# Nanobody design against a cofilin/tropomyosin family protein

The target is a cofilin/tropomyosin family protein from Taphrinomycotina: MASESRLFSLSHDTEQLIRKFRLGGAKLGNAYISFSINKQTHAIAASAGIEQIESVDDLVDDLPDNTPRYVLLTYALQYKNDSGRKADKLALIYWIPRTASTEMATLYASAKVWFQEKCDVAKVLEIREADDLTEEFLEERLR

The starting nanobody, numbered sequentially along its chain: QVQLQESGGGLVQPGGSLRLSCAASGTILDFLNMGWYRQAPGKERELVASITFLDTINYAESVEGRFTISRDNVKNTLYLQMNSLKPEDTAMYYCRDEWRDSWGQGTQVTVSS

Computed backbone of the complex, before any changes:
Amino acid sequence: MASESRLFSLSHDTEQLIRKFRLGGAKLGNAYISFSINKQTHAIAASAGIEQIESVDDLVDDLPDNTPRYVLLTYALQYKNDSGRKADKLALIYWIPRTASTEMATLYASAKVWFQEKCDVAKVLEIREADDLTEEFLEERLR
Amino acid sequence: QVQLQESGGGLVQPGGSLRLSCAASGTILDFLNMGWYRQAPGKERELVASITFLDTINYAESVEGRFTISRDNVKNTLYLQMNSLKPEDTAMYYCRDEWRDSWGQGTQVTVSS
Repeated sequence: MASESRLFSLSHDTEQLIRKFRLGGAKLGNAYISFSINKQTHAIAASAGIEQIESVDDLVDDLPDNTPRYVLLTYALQYKNDSGRKADKLALIYWIPRTASTEMATLYASAKVWFQEKCDVAKVLEIREADDLTEEFLEERLR
Repeated sequence: QVQLQESGGGLVQPGGSLRLSCAASGTILDFLNMGWYRQAPGKERELVASITFLDTINYAESVEGRFTISRDNVKNTLYLQMNSLKPEDTAMYYCRDEWRDSWGQGTQVTVSS
């Protein structure tokens, strides 16, 4: 049985960035890193480093209309009793817009499990339309 | 919407000191590769000092031993301490986010008489 020959990679710096992001905790607040796959090399790299956001709309505005992305997100949930209790939640947003080409959608689907393992993140949230990514969605799915 | 704002430049005599600041918003400097660049009249921009998100620091040979790059992660501010200034250090100084290729507007340093 032939083995899969798809090889994806992260540079050392990208691995260290992910590790530092995962360990950042409350210091990050609401923040994300967007990653893309180089189609020719299969290297996965951060496109702009870390972005702080004031609202989920800031993230939505940065998502490309017709190309997938992986987004590693830390999100600070405020508990309802407002006693000062917060929880920082880590998630991988799998942005796979319906308008993405078959080639790009297939590429990102094939790397997803591998990249999730590299990020060591349990929660993956698939988003296919920008309107689905809302604060309400995150509050519900990250509890 | 990352924004970088330099300050701290000015007119100083040879041998003097200045401390440049680069305040960042919309990003977390602790996670970035940052650099200070300068451009003298009629010359191309050149790297002066850089610091990576892993705290690896590099200096241009012309400033090593005289300039110190650092950052304050509480204030989200990058610094360049410039000591023993020389007339050839006269330039517009810029901070740069290497990842986004984003630049501040610059701050003028003039070392004369």

Every structure and outcome here is a computed prediction, and none comes from a binding experiment.

## Mutant 1

Q: In the binder's CDR1, T27 hydrogen-bonds to the backbone of target I50, and F31 lies against target K20, F21, L28 and I50. What does T27->R + F31->M do?

A: It ranks lower than the parent, the best design so far, which stays in place. No reliable binding pose emerges. Flexible methionine may fill the largely hydrophobic site less well than a ring, but arginine could also be responsible.

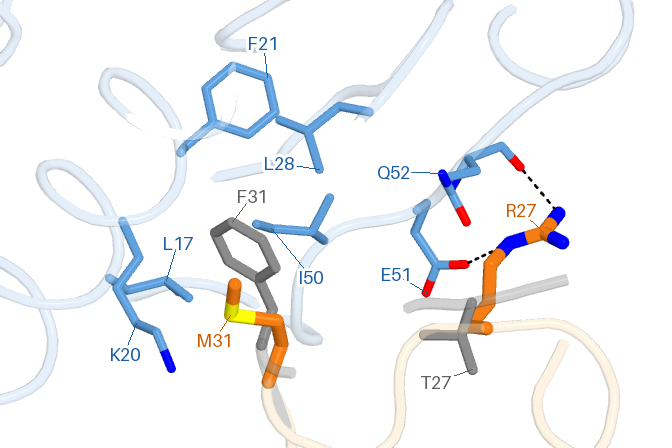
T27->R + F31->M near target K20, F21, L28 and I50, with old side chains gray, new ones orange and target residues blue. Each close-up shows one of several predicted models, with close polar atoms joined by dashes; the text goes by what most predictions agree on, which may be fewer bonds.

## Mutant 2

Q: Binder W99, in CDR3, touches target L17, A48 and G49, while F31 meets target K20, F21, L28 and I50. How does F31->L + W99->F fare?

A: The pair is expected to hurt and is dropped. Its placement on the target is uncertain. Both side chains stay hydrophobic but shrink, possibly leaving gaps at the interface.

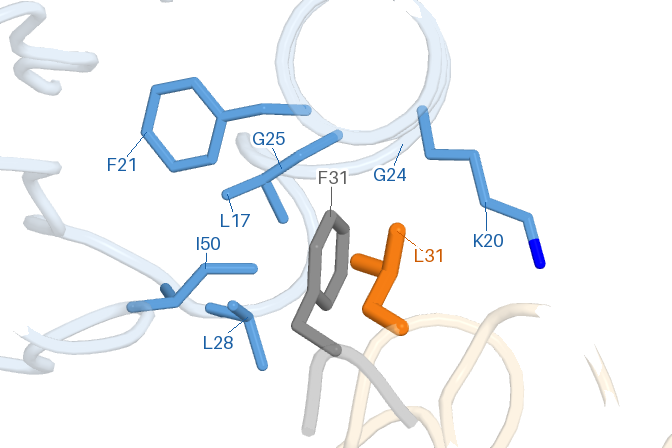
F31->L beside target K20, F21, L28 and I50.

## Mutant 3

Q: In CDR1, binder I28 contacts target L28, I50 and Q52, and D30 forms a salt bridge and a backbone hydrogen bond with target K20. What follows from I28->L + D30->S?

A: Predicted affinity increases greatly, and this mutant becomes the parent. Leucine keeps isoleucine's partners, while serine keeps the backbone bond and gives up the salt bridge. Binder L32 and R100 now touch target G49, and R100 also hydrogen-bonds to its backbone. The binder may settle more snugly against this target loop, though neither replacement can be credited alone.

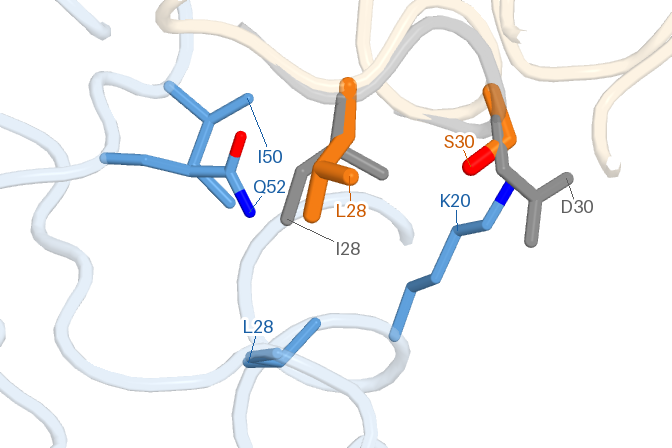
I28->L + D30->S with target K20, L28, I50 and Q52.

## Mutant 4

Q: Binder T27 bonds to the backbone of target I50, and binder L28 nestles against target L28, I50 and Q52. What is the effect of T27->Y + L28->G?

A: The mutant ranks far lower and is discarded. Its pose is too uncertain to read. Glycine removes a hydrophobic side chain and may loosen CDR1, while tyrosine may be unable to reproduce threonine's bond.

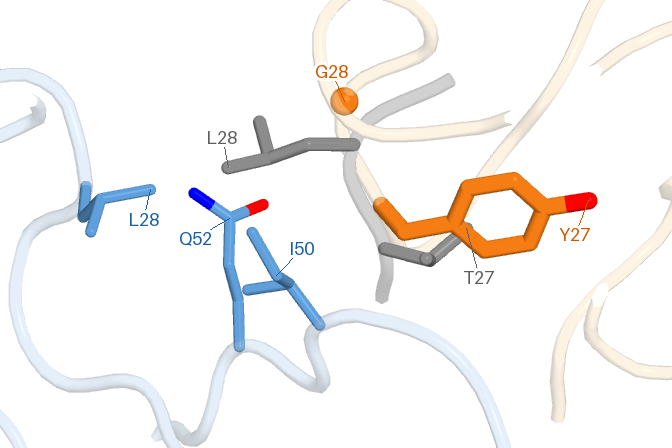
T27->Y + L28->G near target L28, I50 and Q52.

## Mutant 5

Q: Binder L54, in CDR2, touches Q16 on a target helix, and F31 sits among target K20, F21, L28 and I50. How does F31->L + L54->F compare with the parent?

A: It underperforms badly in silico, so the parent stays. No dependable complex is predicted. Losing the ring at 31 may cost packing that a new ring at 54, beside polar glutamine, cannot recover.

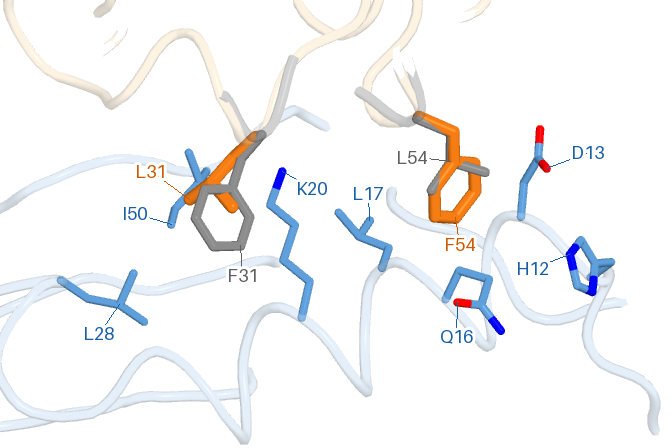
F31->L + L54->F laid onto the parent's pose, near target Q16, K20, L28 and I50.

## Mutant 6

Q: Binder D55, in CDR2, has no lasting contact with the target, whereas F31 touches target K20, F21, L28 and I50. What happens with F31->L + D55->G?

A: Predicted affinity decreases sharply, and the pair is set aside. The binding mode is unresolved. Since D55 makes no direct contribution to the interface, leucine at 31 is the likelier cause, although glycine could make CDR2 more flexible.

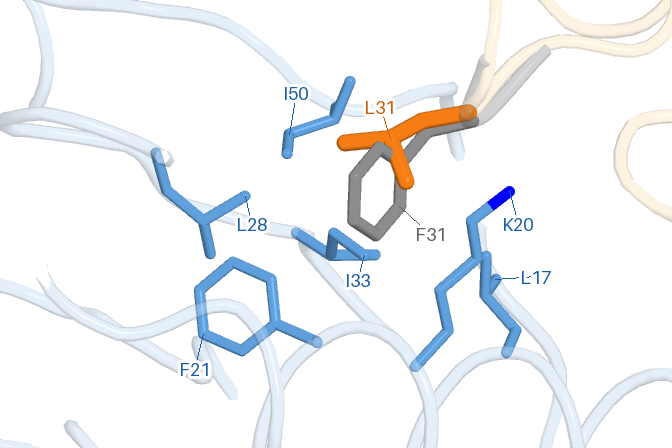
F31->L laid onto the parent's pose, among target K20, F21, L28 and I50.

## Mutant 7

Q: Binder F53, in CDR2, rests on target D13, Q16 and L17, and its backbone bonds to target K20, another partner of binder F31. Where does F31->L + F53->R rank?

A: It ranks far lower and is not kept. No trustworthy pose is found. Arginine could in principle pair with target D13, but it also brings positive charge near K20. Removing both aromatic rings probably sacrifices much of the packing along this helix.

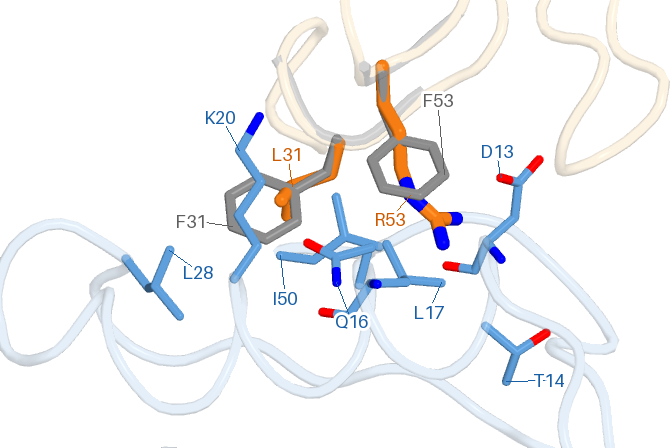
F31->L + F53->R laid onto the parent's pose, near target D13, Q16, L17 and K20.

## Mutant 8

Q: The backbone of binder S30 bonds to target K20, and neighboring F31 contacts target K20, F21, L28 and I50. What does S30->G + F31->L do?

A: These replacements are expected to hurt considerably, and the parent remains. The mutant cannot be placed with confidence. Glycine can still make a backbone bond, so suspicion again falls on F31->L, which has lost with every partner tried.

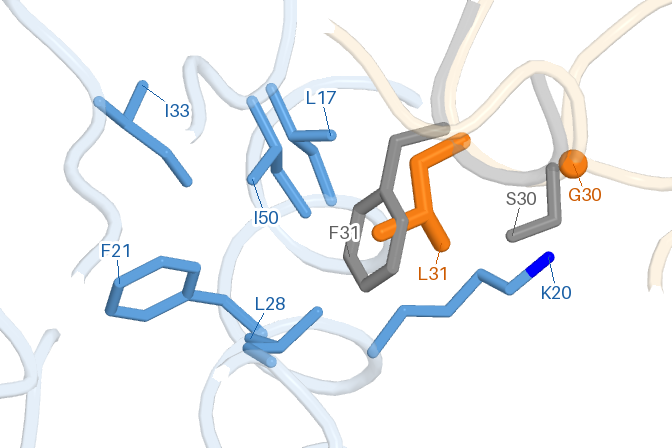
S30->G + F31->L beside target K20, F21, L28 and I50.

## Mutant 9

Q: In CDR1, binder L28 meets target L28, I50 and Q52, and L32 touches target G49. How does L28->I + L32->V fare?

A: In silico it underperforms by a wide margin and is dropped. There is no reliable pose to inspect. Both new side chains branch next to the backbone, which may reshape CDR1, and the shorter valine may not reach G49.

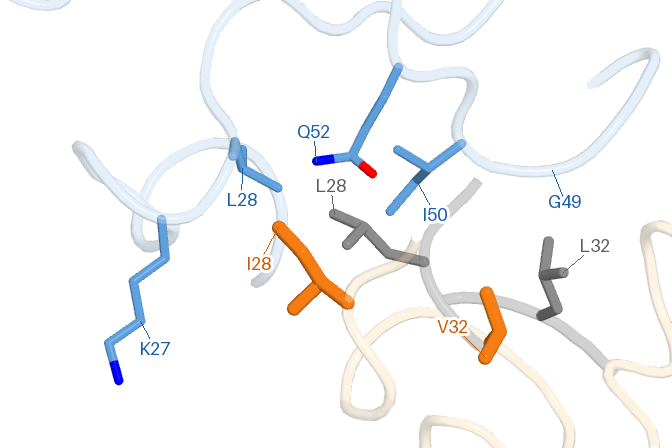
L28->I + L32->V near target L28, G49, I50 and Q52.

## Mutant 10

Q: Binder T27 hydrogen-bonds to the backbone of target I50, next to binder L28 and its contacts with target L28, I50 and Q52. What comes of T27->P + L28->I?

A: A steep decrease in predicted affinity leaves the parent in place. The complex is poorly defined. Proline cannot donate a hydrogen bond and restricts the backbone, while the return to isoleucine may undo part of the gain in mutant 3.

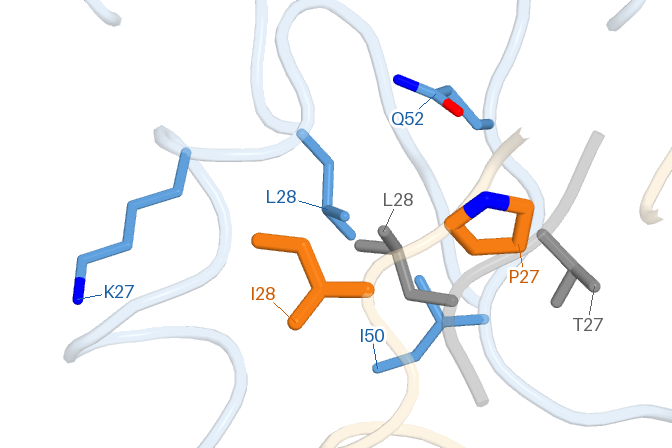
T27->P + L28->I with target L28, I50 and Q52.

## Mutant 11

Q: Binder G26, in CDR1, forms a backbone-to-backbone hydrogen bond with target Q52, and binder L28 touches target L28, I50 and Q52. What is the effect of G26->T + L28->Y?

A: The mutant ranks far lower and goes no further. Its position on the target is unclear. Threonine may resist a backbone shape that glycine adopts easily, and tyrosine may be too bulky for leucine's site.

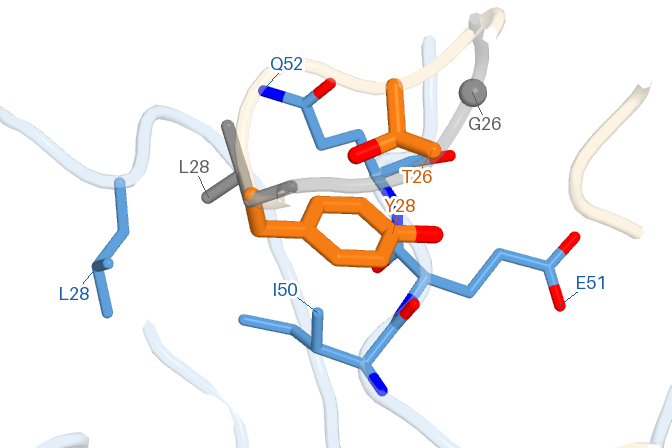
G26->T + L28->Y laid onto the parent's pose, near target L28, I50 and Q52.

## Mutant 12

Q: Binder F31 lies against target K20, F21, L28 and I50, while N58, in CDR2, makes no consistent target contact. How does F31->Y + N58->K compare?

A: It outperforms the parent in silico and takes its place. Tyrosine retains phenylalanine's partners and adds a hydrogen bond to the backbone of target K20. Binder K58 stays out of contact, and R100 loses its interactions with target G49 and I50. A ring that also offers a hydroxyl plausibly explains the gain, but neither replacement is tested alone.

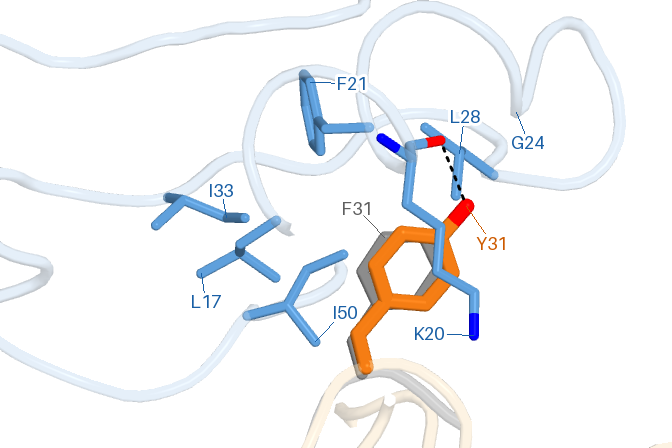
F31->Y among target K20, F21, G24, L28 and I50.

## Mutant 13

Q: Binder L28 contacts target L28, I50 and Q52, and L32 now touches both G49 and I50 in the target loop. What happens with L28->W + L32->D?

A: Predicted affinity decreases markedly, so the parent is retained. Tryptophan reaches the same partners as leucine, but aspartate loses touch with the target, and framework V2 loses target E51. Binder R100 gains contacts with target A48, G49 and I50, evidently without compensating. A charge probably suits this nonpolar stretch poorly, and tryptophan's bulk may add to the cost.

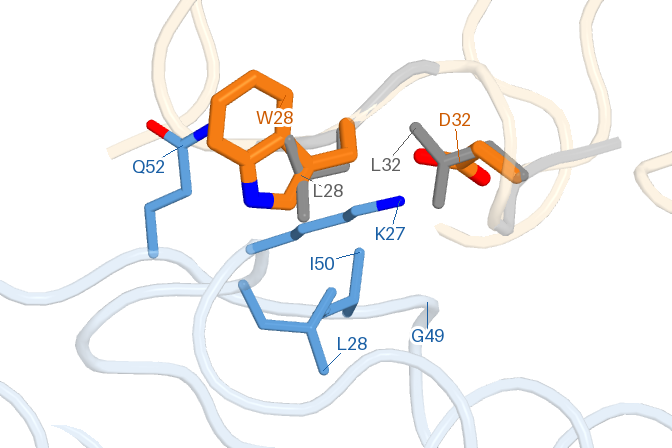
L28->W + L32->D near target L28, G49, I50 and Q52.

## Mutant 14

Q: Binder Y31 bonds to the backbone of target K20 and touches K20, F21, L28 and I50, while W99 now covers target A46, A48 and G49. What does Y31->L + W99->F do?

A: It is expected to hurt greatly and is discarded. No convincing pose results. Leucine offers neither ring nor hydroxyl, and phenylalanine may cover these small target residues less fully than tryptophan.

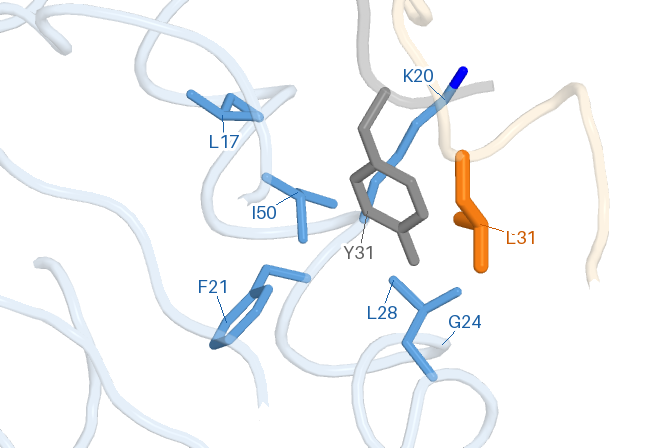
Y31->L beside target K20, F21, L28 and I50.

## Mutant 15

Q: Binder L28 sits against target L28, I50 and Q52. Binder F53 lies along target D13, Q16 and L17, with a backbone bond to K20. Where does L28->F + F53->M rank?

A: Far lower than the parent, which stays. Both new residues keep their predecessors' partners, and the backbone bond survives, so the contacts do not explain the drop. The difference may lie in how closely each shape fits.

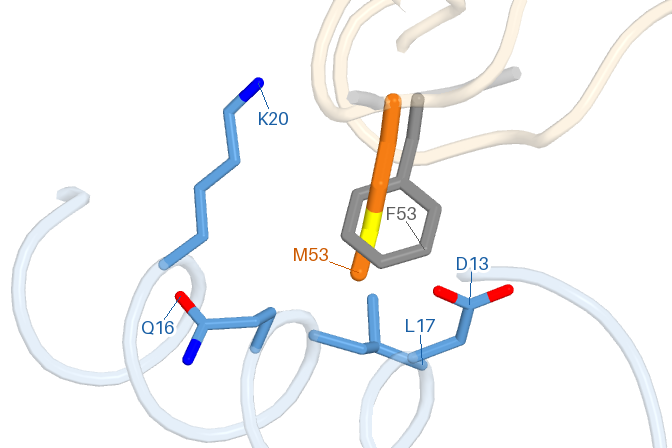
F53->M against target D13, Q16, L17 and K20.

## Mutant 16

Q: Binder L32 touches target G49 and I50, and F53 meets target D13, Q16, L17 and K20. How does L32->N + F53->I fare?

A: The mutant underperforms severely in silico and is not kept. Its binding geometry remains uncertain. Asparagine puts a polar group at a nonpolar contact, and isoleucine may lack the broad face that phenylalanine lays on the helix.

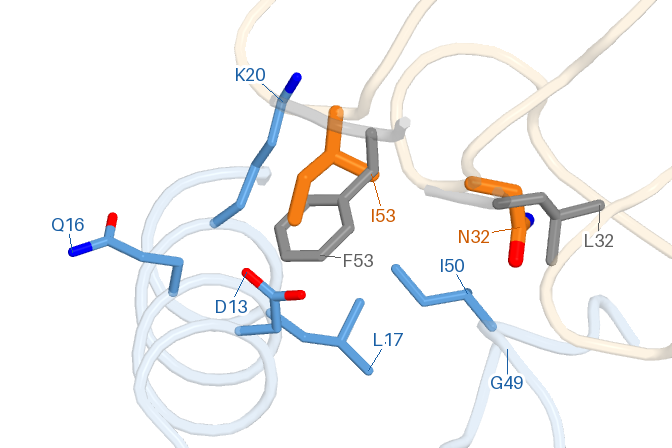
L32->N + F53->I near target D13, Q16, L17, G49 and I50.

## The final design

The best design overall is mutant 12, which carries I28->L + D30->S + F31->Y + N58->K. It ranks far higher than the start, and its interface is predicted with confidence.

Its sequence: QVQLQESGGGLVQPGGSLRLSCAASGTLLSYLNMGWYRQAPGKERELVASITFLDTIKYAESVEGRFTISRDNVKNTLYLQMNSLKPEDTAMYYCRDEWRDSWGQGTQVTVSS

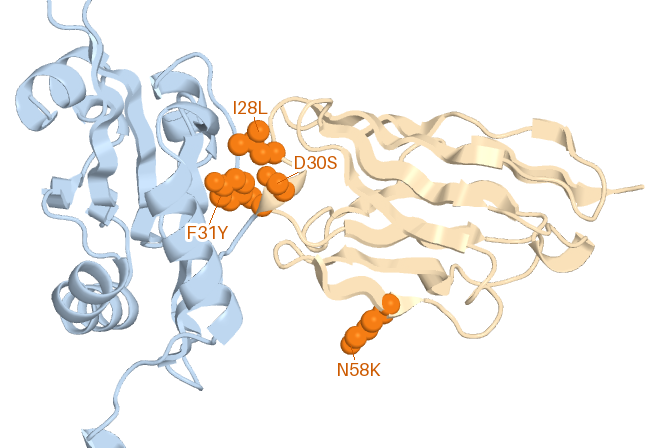
The whole final complex, with the target pale blue, the binder pale orange and side chains that differ from the start as orange spheres.

## What this target wants

The predictions favor a binder that spans the target's helical face from D13 to F21, target L28, and the stretch from A46 to Q52. Because replacements come in pairs, preferences at single positions are inferences.

CDR1 carries much of the interface. Binder position 31 favors an aromatic ring against target K20, F21, L28 and I50, ideally tyrosine with its added hydrogen bond. Leucine is favored at binder 28 and 32 for hydrophobic contact around target I50. G26 and T27 bond to the target loop's backbone, and serine serves at 30, where a salt bridge to K20 appears dispensable. Outside CDR1, the predictions favor keeping F53 and L54 on the helix and the broad W99 over target A46, A48 and G49.

The changes to avoid, on these predictions, are loss of the ring at binder 31 or 53, glycine or aromatic bulk at 28, shorter or polar side chains at 32, a smaller ring at 99, and replacements that disturb the hydrogen bonds from 26 and 27.